The starting design is an antibody Fv, its heavy and light variable domains sitting together against a bacterial thioredoxin-like fold domain.

Target: MIKVTLIRPDGCGHCKAVKNTLEDMKAEYPDIVVEEVDMVTKEGQEMVQKYGIMSSPGILINDEFFSMGGATKDQLKEKFDSLK

Starting design: VH: EVQLVESGGGLVQPGGSLRLSCAASGFTFNNPFMHWVRQAPGKGLEWVASISLRNGRTSYADSVKGRFTISADTSKNTAYLQMNSLRAEDTAVYYCARPDGKNPFIFGLAYWGQGTLVTVSS VL: DIQMTQSPSSLSASVGDRVTITCRASQSIGYDLAWYQQKPGKAPKLLIYSATKLQSGVPSRFSGSRSGTDFTLTISSLQPEDFATYYCQQNYGGPWTFGQGTKVEIK

The two are predicted to dock like this:
């Protein structure tokens, strides 16, 4: 299972791009599960501080910091392949 | 009372180096973010760099990547900006700033120092 | 990068006037926008955070609003101490960017 957590504000344009990319990748990586965490919640705020997120979205893969501010398909593919 | 005090500005030749400090007092540890913002004379504001005091993660403006390094000493509640390979375009007042809340995306930069002037000139 | 386009660049107004300043983001940033006031020789002062929320200690004549990617700072009745330059800033995604500023001059 590949768990992708997006820590983001409402209306996040970079988040839409990342979600679209992840949806397209499900054909090759069918075990992707996407979870979204709202930055304004207590949980979101604690994650922002824990992982030092300074750009939207914060992206965790299997509960570890991966990227912030977005991610390209190539970056995600490289990471997902390393988990196989 | 919350205070941010910048220091280390001055006159330096192009290609030179300076190290700025931002000493924070009156803050609780629950806000780990510190930021540098600069303003060239007669110009607008430009974000320069950010650091999380909790885990050391940093972010830089493209104009300073590779030349500036932000760091922190949490035991002194102090952030630093090491500025190398300085150019005339780096001439500015440098402010340190912090958000009021836990998340800089929501609360903005509520606390600012009075700034320290860096002049890069022959 | 997310560009913040501020308008107007400057304006002149009389005490008591309603003043509006507009900031447009080049993409969706949600509510992750702040407004700052800066007087000559001073550090910026946070007025509005999260696009619409008034910072503690800021007079209630200041307000912020959002419509899509358009953000507005309003001063409902301009006071002499409101002569300053105003900046918007997105803190949604890096690099964080400011608008170019709006200078408000009192007639």
């Amino acid at each position: 299972m590949i768990k992708v957590t997006l820590i983001r504000p409402d209306g996040c344009g970079h988040c839409k791009a990342v979600k679209n990319t992840l949806e397209d990748m499900k054909a090759e990586y069918p075990d992707i599960v996407v979870e979204e965490v709202d930055m304004v919640t207590k949980e979101g705020q604690e994650m922002v501080q824990k992982y030092g997120i300074m750009s939207s979205p914060g992206i965790l893969i299997n509960d570890e910091f991966f990227s912030m501010g977005g991610a390209t398909k190539d970056q995600l593919k490289e990471k997902f392949d390393s988990l196989k | 009372e919350v205070q941010l005090v910048e220091s280390g500005g001055g006159l330096v030749q192009p290609g030179g180096s300076l190290r700025l400090s931002c000493a924070a007092s009156g803050f609780t540890f629950n806000n780990p973010f510190m930021h540098w913002v600069r303003q060239a004379p007669g110009k607008g504001l430009e974000w320069v760099a950010s650091i999380s005091l909790r885990n050391g993660r940093t972010s830089y403006a493209d104009s300073v990547k590779g030349r500036f390094t932000i760091s922190a000493d949490t035991s002194k509640n102090t952030a630093y900006l090491q500025m190398n390979s300085l150019r005339a375009e780096d001439t500015a007042v440098y402010y340190c700033a912090r958000p009021d809340g836990k998340n800089p995306f929501i609360f903005g930069l509520a606390y600012w120092g009075q700034g320290t002037l860096v002049t890069v000139s022959s | 990068d997310i560009q913040m386009t501020q308008s107007p660049s400057s304006l002149s107004a009389s005490v008591g006037d309603r003043v509006t300043i507009t900031c447009r983001a080049s993409q969706s940033i949600g509510y992750d926008l702040a407004w700052y006031q800066q007087k000559p020789g001073k550090a910026p002062k946070l007025l509005i955070y999260s696009a619409t929320k008034l910072q503690s200690g800021v007079p209630s004549r200041f307000s912020g609003s959002r419509s899509g990617t358009d953000f507005t700072l309003t001063i409902s009745s301009l006071q002499p101490e409101d002569f300053a330059t105003y900046y918007c800033q997105q803190n949604y995604g890096g690099p964080w960017t400011f608008g170019q500023g709006t200078k408000v001059e009192i007639k």

Both the structures and the effects described here come from computation, not experiment. Numbering is sequential along each chain. Binder residues are labelled heavy or light, and all others belong to the target.

The heavy chain covers the helix end at Val48 to Tyr51 and the loop beyond it. Heavy Phe33 and Phe105 both lie against Met54, while heavy Arg57 reaches Phe65 and Met68. The light chain takes the stretch from Pro9 to His14 and hydrogen-bonds along Met54 to Ser56. Each round mutates the parent sequence, the best design so far.

## Round 1

The mutations are heavy S50I + R57L and light S28D. Heavy Ser50 grazes Met54, and light Ser28 bonds to the Gly11 backbone. Heavy Arg57 bonds to the Tyr51 backbone and rests against Met54, Phe65 and Met68.

For this set, the model expects binding to fall sharply, and it finds no reliable pose. Leucine cannot supply arginine's hydrogen bond, a plausible cost, though any of the three could be responsible.

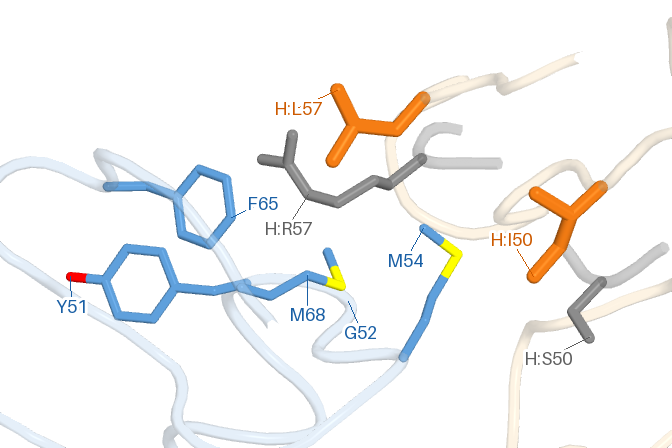
Heavy R57L and S50I near Tyr51, Met54, Phe65 and Met68, with old side chains gray, new ones orange and target residues blue. The close-ups each come from a single predicted structure, whose polar contacts are dashed; the text follows the consensus of the predictions, so the two can differ.

## Round 2

Heavy R57Y + S59R and light S28V revisit the residues bonded to Tyr51 and Gly11, and add heavy Ser59, which brushes Met54 and Met68.

With these introduced, predicted affinity drops steeply, again without a convincing pose. Valine has no hydroxyl for Gly11, and an arginine two positions along evidently fails to rescue this combination.

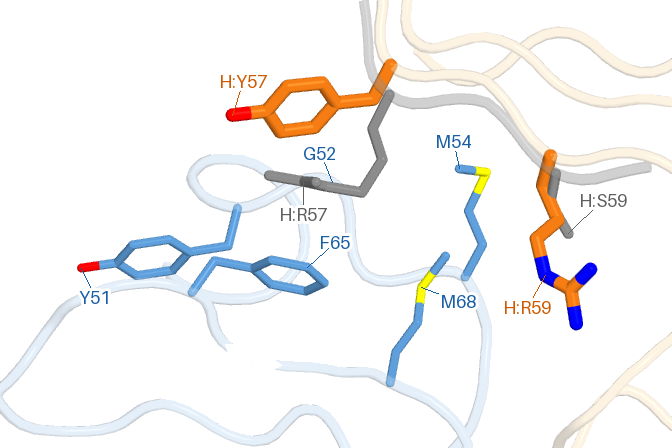
Heavy R57Y and S59R, overlaid on the parent pose near Tyr51, Met54, Phe65 and Met68.

## Round 3

Next come heavy P32R + I51T + N55D. Heavy Pro32 rests on Gln49, heavy Ile51 skims Met54, and heavy Asn55 bonds to the backbone of Lys50 and Tyr51.

Here, modelled binding gets much worse, and no dependable pose emerges. Aspartate may be unwelcome beside the carbonyls at a helix end, but the other mutations could matter as much.

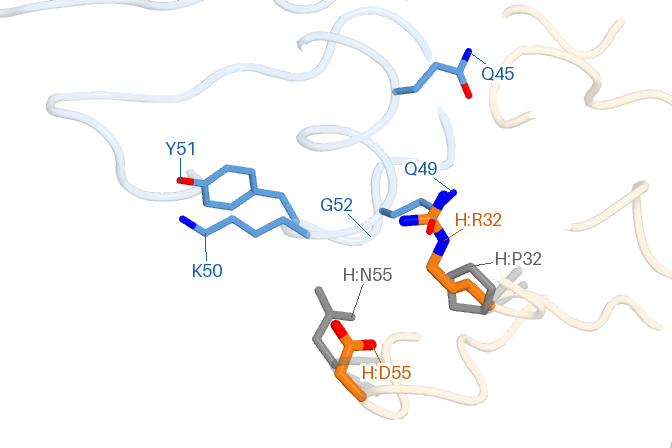
Heavy N55D and P32R, overlaid on the parent pose near Gln49, Lys50 and Tyr51.

## Round 4

Heavy N55T and light D32M replace that same asparagine and an aspartate lying against Pro9.

Predicted affinity improves over the parent sequence, and both mutations are carried forward. Heavy Thr55 packs against Tyr51, and light Met32 reaches Met39 as well as Pro9. The asparagine's hydrogen bonds disappear, as do those from light Gln27, Gly94 and Trp96. Swapping a charge for nonpolar packing may outweigh these losses, though neither mutation is tested alone.

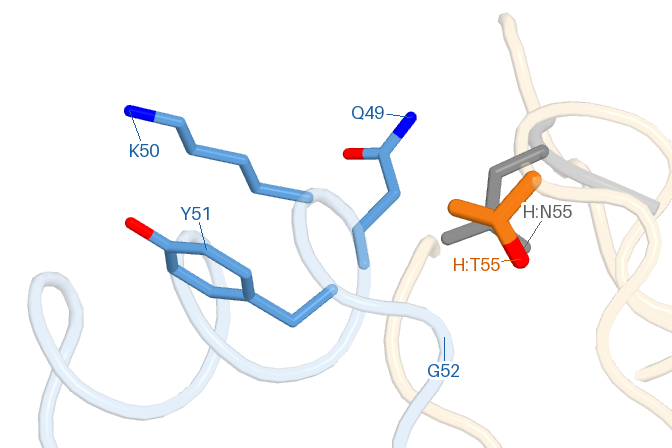
Heavy N55T beside Gln49, Lys50, Tyr51 and Gly52.

## Round 5

In heavy P32A + F33L + F107I, the proline touches Gln49, heavy Phe33 spans Val48, Gln49, Gly52 and Met54, and heavy Phe107 just reaches Gln45.

The model expects binding to fall. Heavy Leu33 keeps only Met54, and the other two make no lasting contact. Thinner coverage of the helix end is a likely contributor.

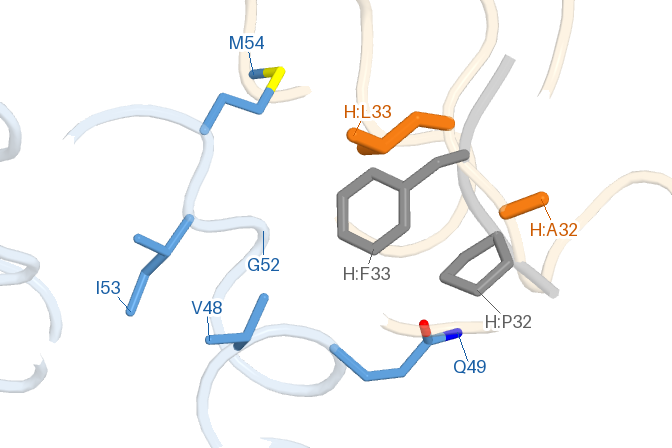
Heavy F33L and P32A near Val48, Gln49, Gly52 and Met54.

## Round 6

Heavy F33M + I51T and light G93I alter that broad phenylalanine contact and two marginal ones: heavy Ile51 by Met54, and light Gly93 by Met54 to Ser56.

With these in place, computed affinity declines. Heavy Met33 retains Gly52 and Met54 but loses Val48 and Gln49, while heavy Thr51 stays marginal. Light Ile93 gains His14, Ser55 and Gly69, and the light Gly94 and Trp96 bonds return. With gains and losses mixed, the contacts do not identify the cause.

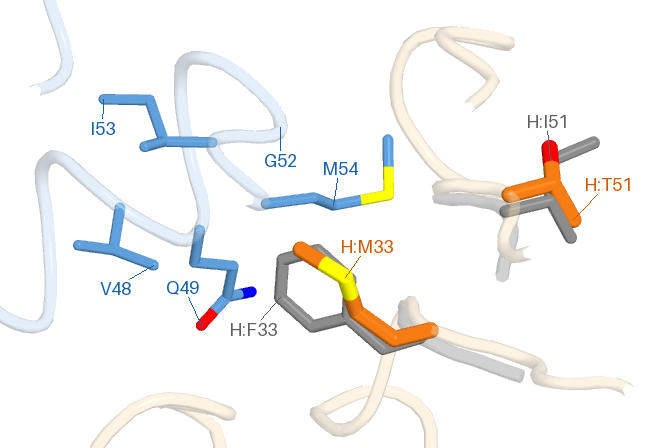
Heavy F33M and I51T near Val48, Gln49, Gly52 and Met54.

## Round 7

Heavy T55F + R57F puts rings in place of the threonine on Tyr51 and the arginine spanning Tyr51, Met54, Phe65 and Met68.

When it comes to this pair, predicted binding gets far worse, with no trustworthy pose. Three different replacements of heavy Arg57 have now coincided with this result. Its long, flexible hydrogen-bond donor seems hard to replace, although it is never mutated alone.

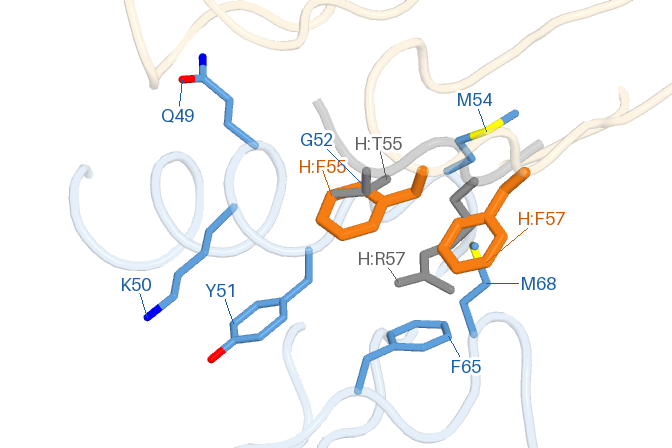
Heavy R57F and T55F near Tyr51, Met54, Phe65 and Met68.

## Round 8

The mutations are heavy R54D + T58I and light G93D. Heavy Arg54 leans on Lys50, heavy Thr58 grazes Met54 and Met68, and light Gly93 skirts Met54 to Ser56.

The verdict is lower predicted affinity than the parent sequence. Light Asp93 bonds to His14 and the Ser56 backbone, and heavy Ile58 remains peripheral. Heavy Asp54 loses contact despite its charge complementing Lys50, suggesting that reach matters more there.

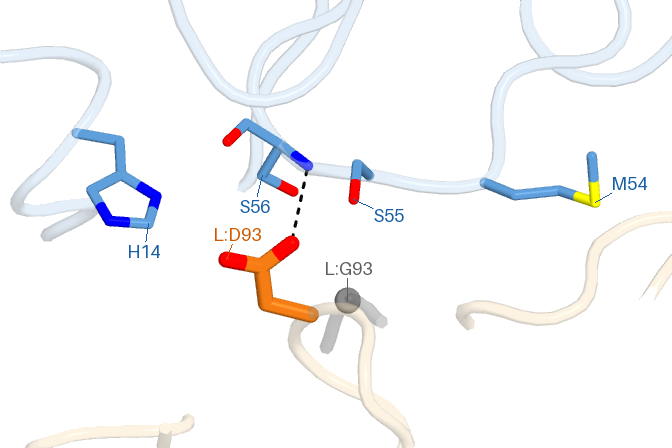
Light G93D beside His14, Met54, Ser55 and Ser56.

## Round 9

Heavy R54S + N103L + F107Y changes the arginine on Lys50, the asparagine against Gln45 and Val48, and the phenylalanine at the edge of Gln45.

For this trio, the model expects weaker binding. Heavy Ser54 only brushes Gln49, and heavy Leu103 and Tyr107 have no persistent contact. Lost packing along the helix probably accounts for the decline.

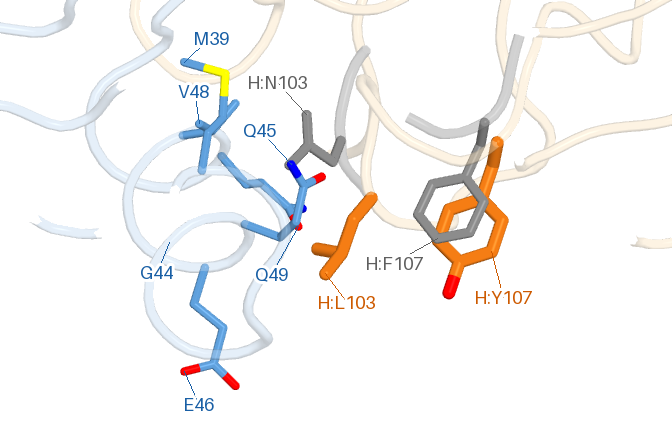
Heavy N103L and F107Y near Met39, Gln45, Val48 and Gln49.

## Round 10

Heavy F33L + T55S + F105Y involves the ring across Val48 to Met54, the threonine on Tyr51, and a second ring nestled among Met39, Val48, Ile53, Met54 and Ser55.

With these introduced, modelled affinity falls a long way. Heavy Leu33 again holds only Met54, and heavy Ser55 hardly engages. Heavy Tyr105 moves to Val40, Thr41 and Lys42, bonding to the Lys42 backbone. Its hydroxyl may suit the original, largely nonpolar site poorly, compounding the other losses.

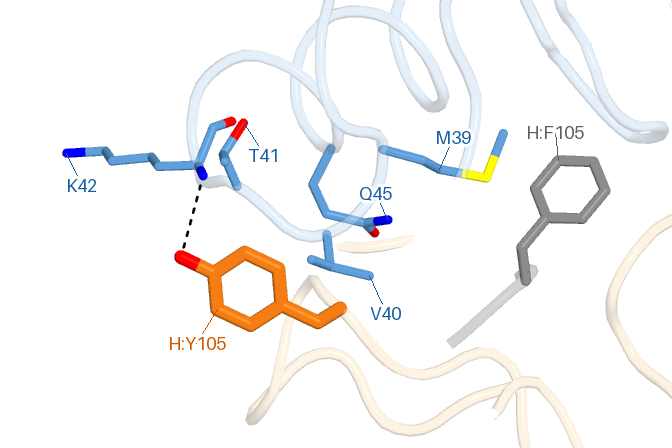
Heavy F105Y near Met39, Val40, Thr41 and Lys42, with the parent binder overlaid on the new pose.

## Round 11

Next are heavy F33M + P104M and light Y92Q. Besides the heavy Phe33 patch, these affect heavy Pro104 on Val48 and light Tyr92, which packs against Pro9 and Ser56 and bonds to Ser56 through its backbone.

Here, predicted binding stays about where it was, and the parent sequence stands. Heavy Met33 touches only Met54, and heavy Met104 meets Gln45. Light Gln92 keeps the Ser56 link, packs against Cys12 and bonds to His14 and the Gly13 backbone, perhaps offsetting the missing heavy-chain ring.

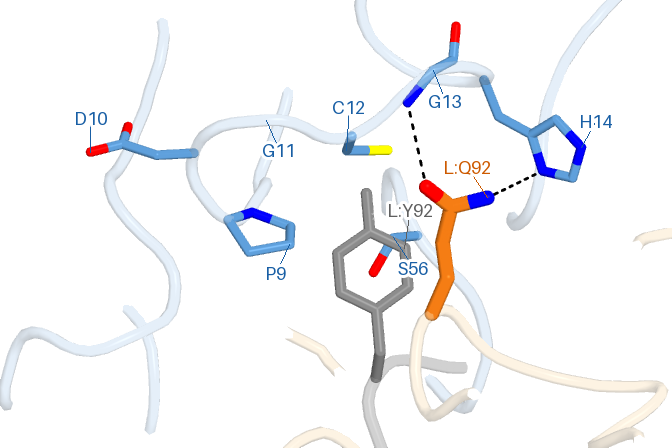
Light Y92Q beside Pro9, Cys12, Gly13, His14 and Ser56.

## Round 12

Heavy T55Y + F105L and light G94F replace the threonine on Tyr51, the ring between Met39 and Ser55, and a glycine bonded backbone to backbone with Met54.

Computed affinity is diminished relative to the parent sequence. Heavy Tyr55 covers Lys50 to Gly52 and bonds to the Lys50 backbone. Light Phe94 packs against Met54 and Ser55 but lacks the glycine's bond, and heavy Leu105 keeps only Met39 and Met54. The added surface apparently fails to repay those losses.

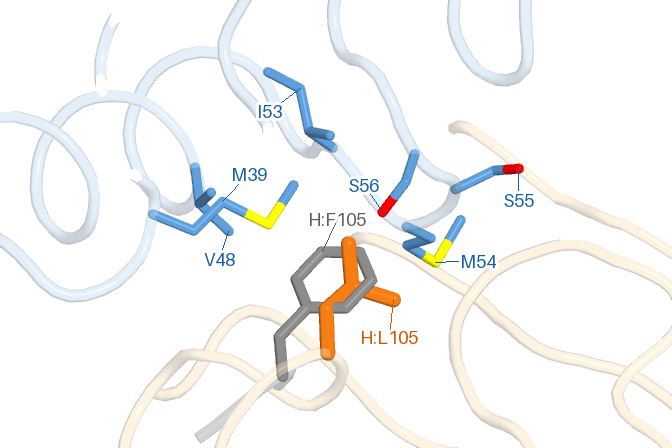
Heavy F105L near Met39, Val48, Ile53, Met54 and Ser55.

## Round 13

The mutations are heavy F33Y + G101L and light G94T. Heavy Phe33 spans Val48, Gln49, Gly52 and Met54, heavy Gly101 has no stable contact, and light Gly94 bonds to the Met54 backbone.

The model expects binding to rise, and all three enter the parent sequence. Heavy Tyr33 keeps most of the packing and adds bonds to the Val48 and Ile53 backbones. Light Thr94 rests on Met54 and bonds to Ser55 through both backbone and side chain, and light Trp96 regains its Met54 bond. Heavy Leu101 stays clear of the target. Well-placed hydroxyls could explain the gain, but the credit cannot be divided.

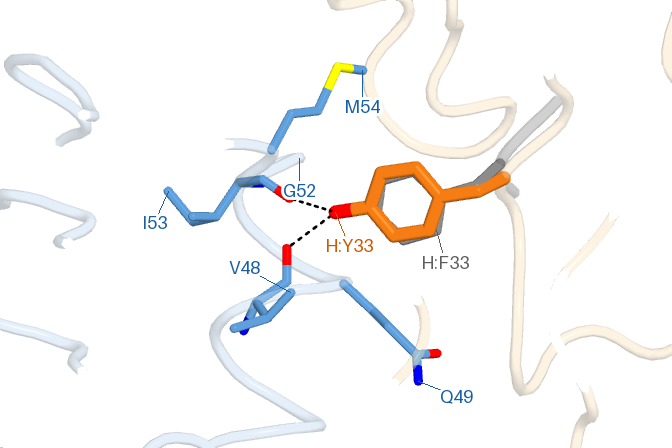
Heavy F33Y beside Val48, Gln49, Gly52, Ile53 and Met54.

## Round 14

Heavy I106V comes with light Y92A + G93L. Heavy Ile106 touches Gln49, and light Gly93 skims Met54 to Ser56. Light Tyr92 now covers Pro9, Cys12, His14 and Ser56, bonding to the last two.

With these introduced, predicted affinity rises, and this becomes the parent sequence. Heavy Val106 keeps Gln49, light Ala92 preserves the backbone bonds to Ser56, and light Leu93 packs against His14 and Gly69. Light Gly30 gains a backbone bond to Gly11, and heavy Phe107 reaches Met39. Moving bulk one position along may let the loops settle better.

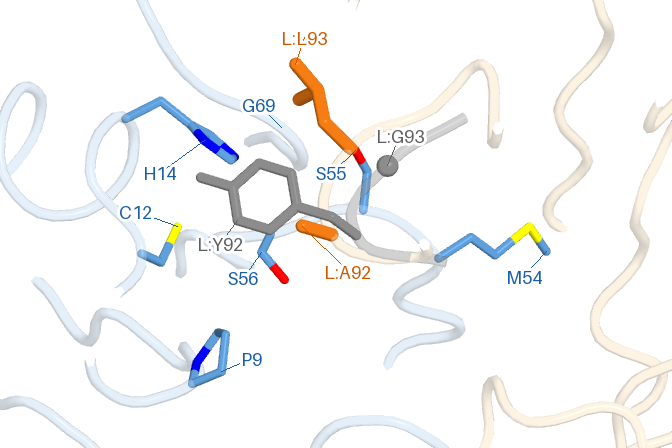
Light Y92A and G93L near Pro9, His14, Ser56 and Gly69.

## Round 15

In heavy Y33F + P104G and light K53N, the tyrosine covers Val48, Gln49 and Gly52 to Met54, with its two bonds to the target backbone. The proline grazes Val40 and Gln45, and the lysine has no regular contact.

For this set, modelled binding stays roughly level, so the parent sequence is kept. Heavy Phe33 packs against Gln49, Gly52 and Met54 without those bonds, heavy Gly104 brushes Gln45, and light Asn53 remains clear. The hydroxyl thus looks dispensable here, unless new Met54 contacts from heavy Arg57 and Ser59 compensate.

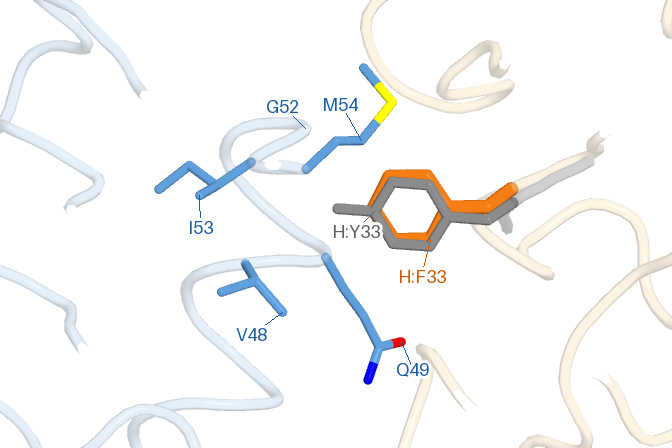
Heavy Y33F beside Val48, Gln49, Gly52, Ile53 and Met54.

## The final design

The best design is the one from round 14, carrying heavy F33Y + N55T + G101L + I106V and light D32M + Y92A + G93L + G94T. It is predicted to bind far better than the start, with a confidently modelled interface.

Final design: VH: EVQLVESGGGLVQPGGSLRLSCAASGFTFNNPYMHWVRQAPGKGLEWVASISLRTGRTSYADSVKGRFTISADTSKNTAYLQMNSLRAEDTAVYYCARPDLKNPFVFGLAYWGQGTLVTVSS VL: DIQMTQSPSSLSASVGDRVTITCRASQSIGYMLAWYQQKPGKAPKLLIYSATKLQSGVPSRFSGSRSGTDFTLTISSLQPEDFATYYCQQNALTPWTFGQGTKVEIK

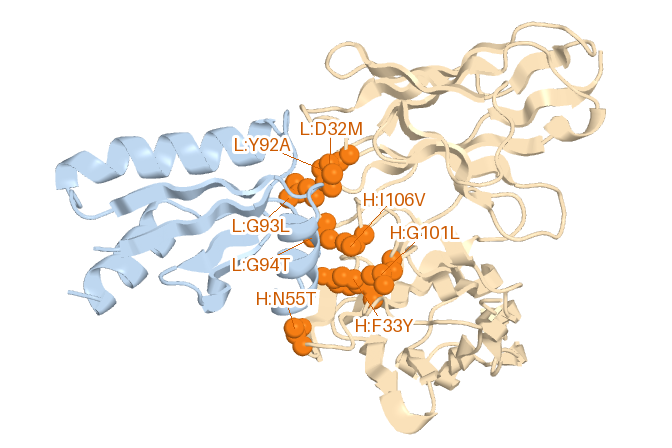
The whole final complex, with the target pale blue, the binder pale orange and side chains that differ from the start as orange spheres.

Because mutations come in groups, individual preferences remain inferences. The predictions favor aromatic cover around Val48 and Met54: tyrosine or phenylalanine at heavy 33, and phenylalanine at heavy 105 and 107, which finally lie on Val40 and on Met39, Val48 and Met54 respectively. They favor arginine at heavy 57 to join the Tyr51 backbone to Phe65 and Met68, a long arginine at heavy 54 against Lys50, and a compact threonine at heavy 55.

On the light chain, they favor methionine at 32 against Pro9, leucine at 93 against His14 and Gly69, and threonine at 94 for Ser55. Light 92 can be small, apparently because its backbone holds Ser56. The changes to avoid are replacing heavy Arg57, shortening heavy Arg54, and giving up the heavy-chain rings without compensation. Extra hydrogen bonds or bulk at one site do not guarantee better predicted binding when packing is lost at another.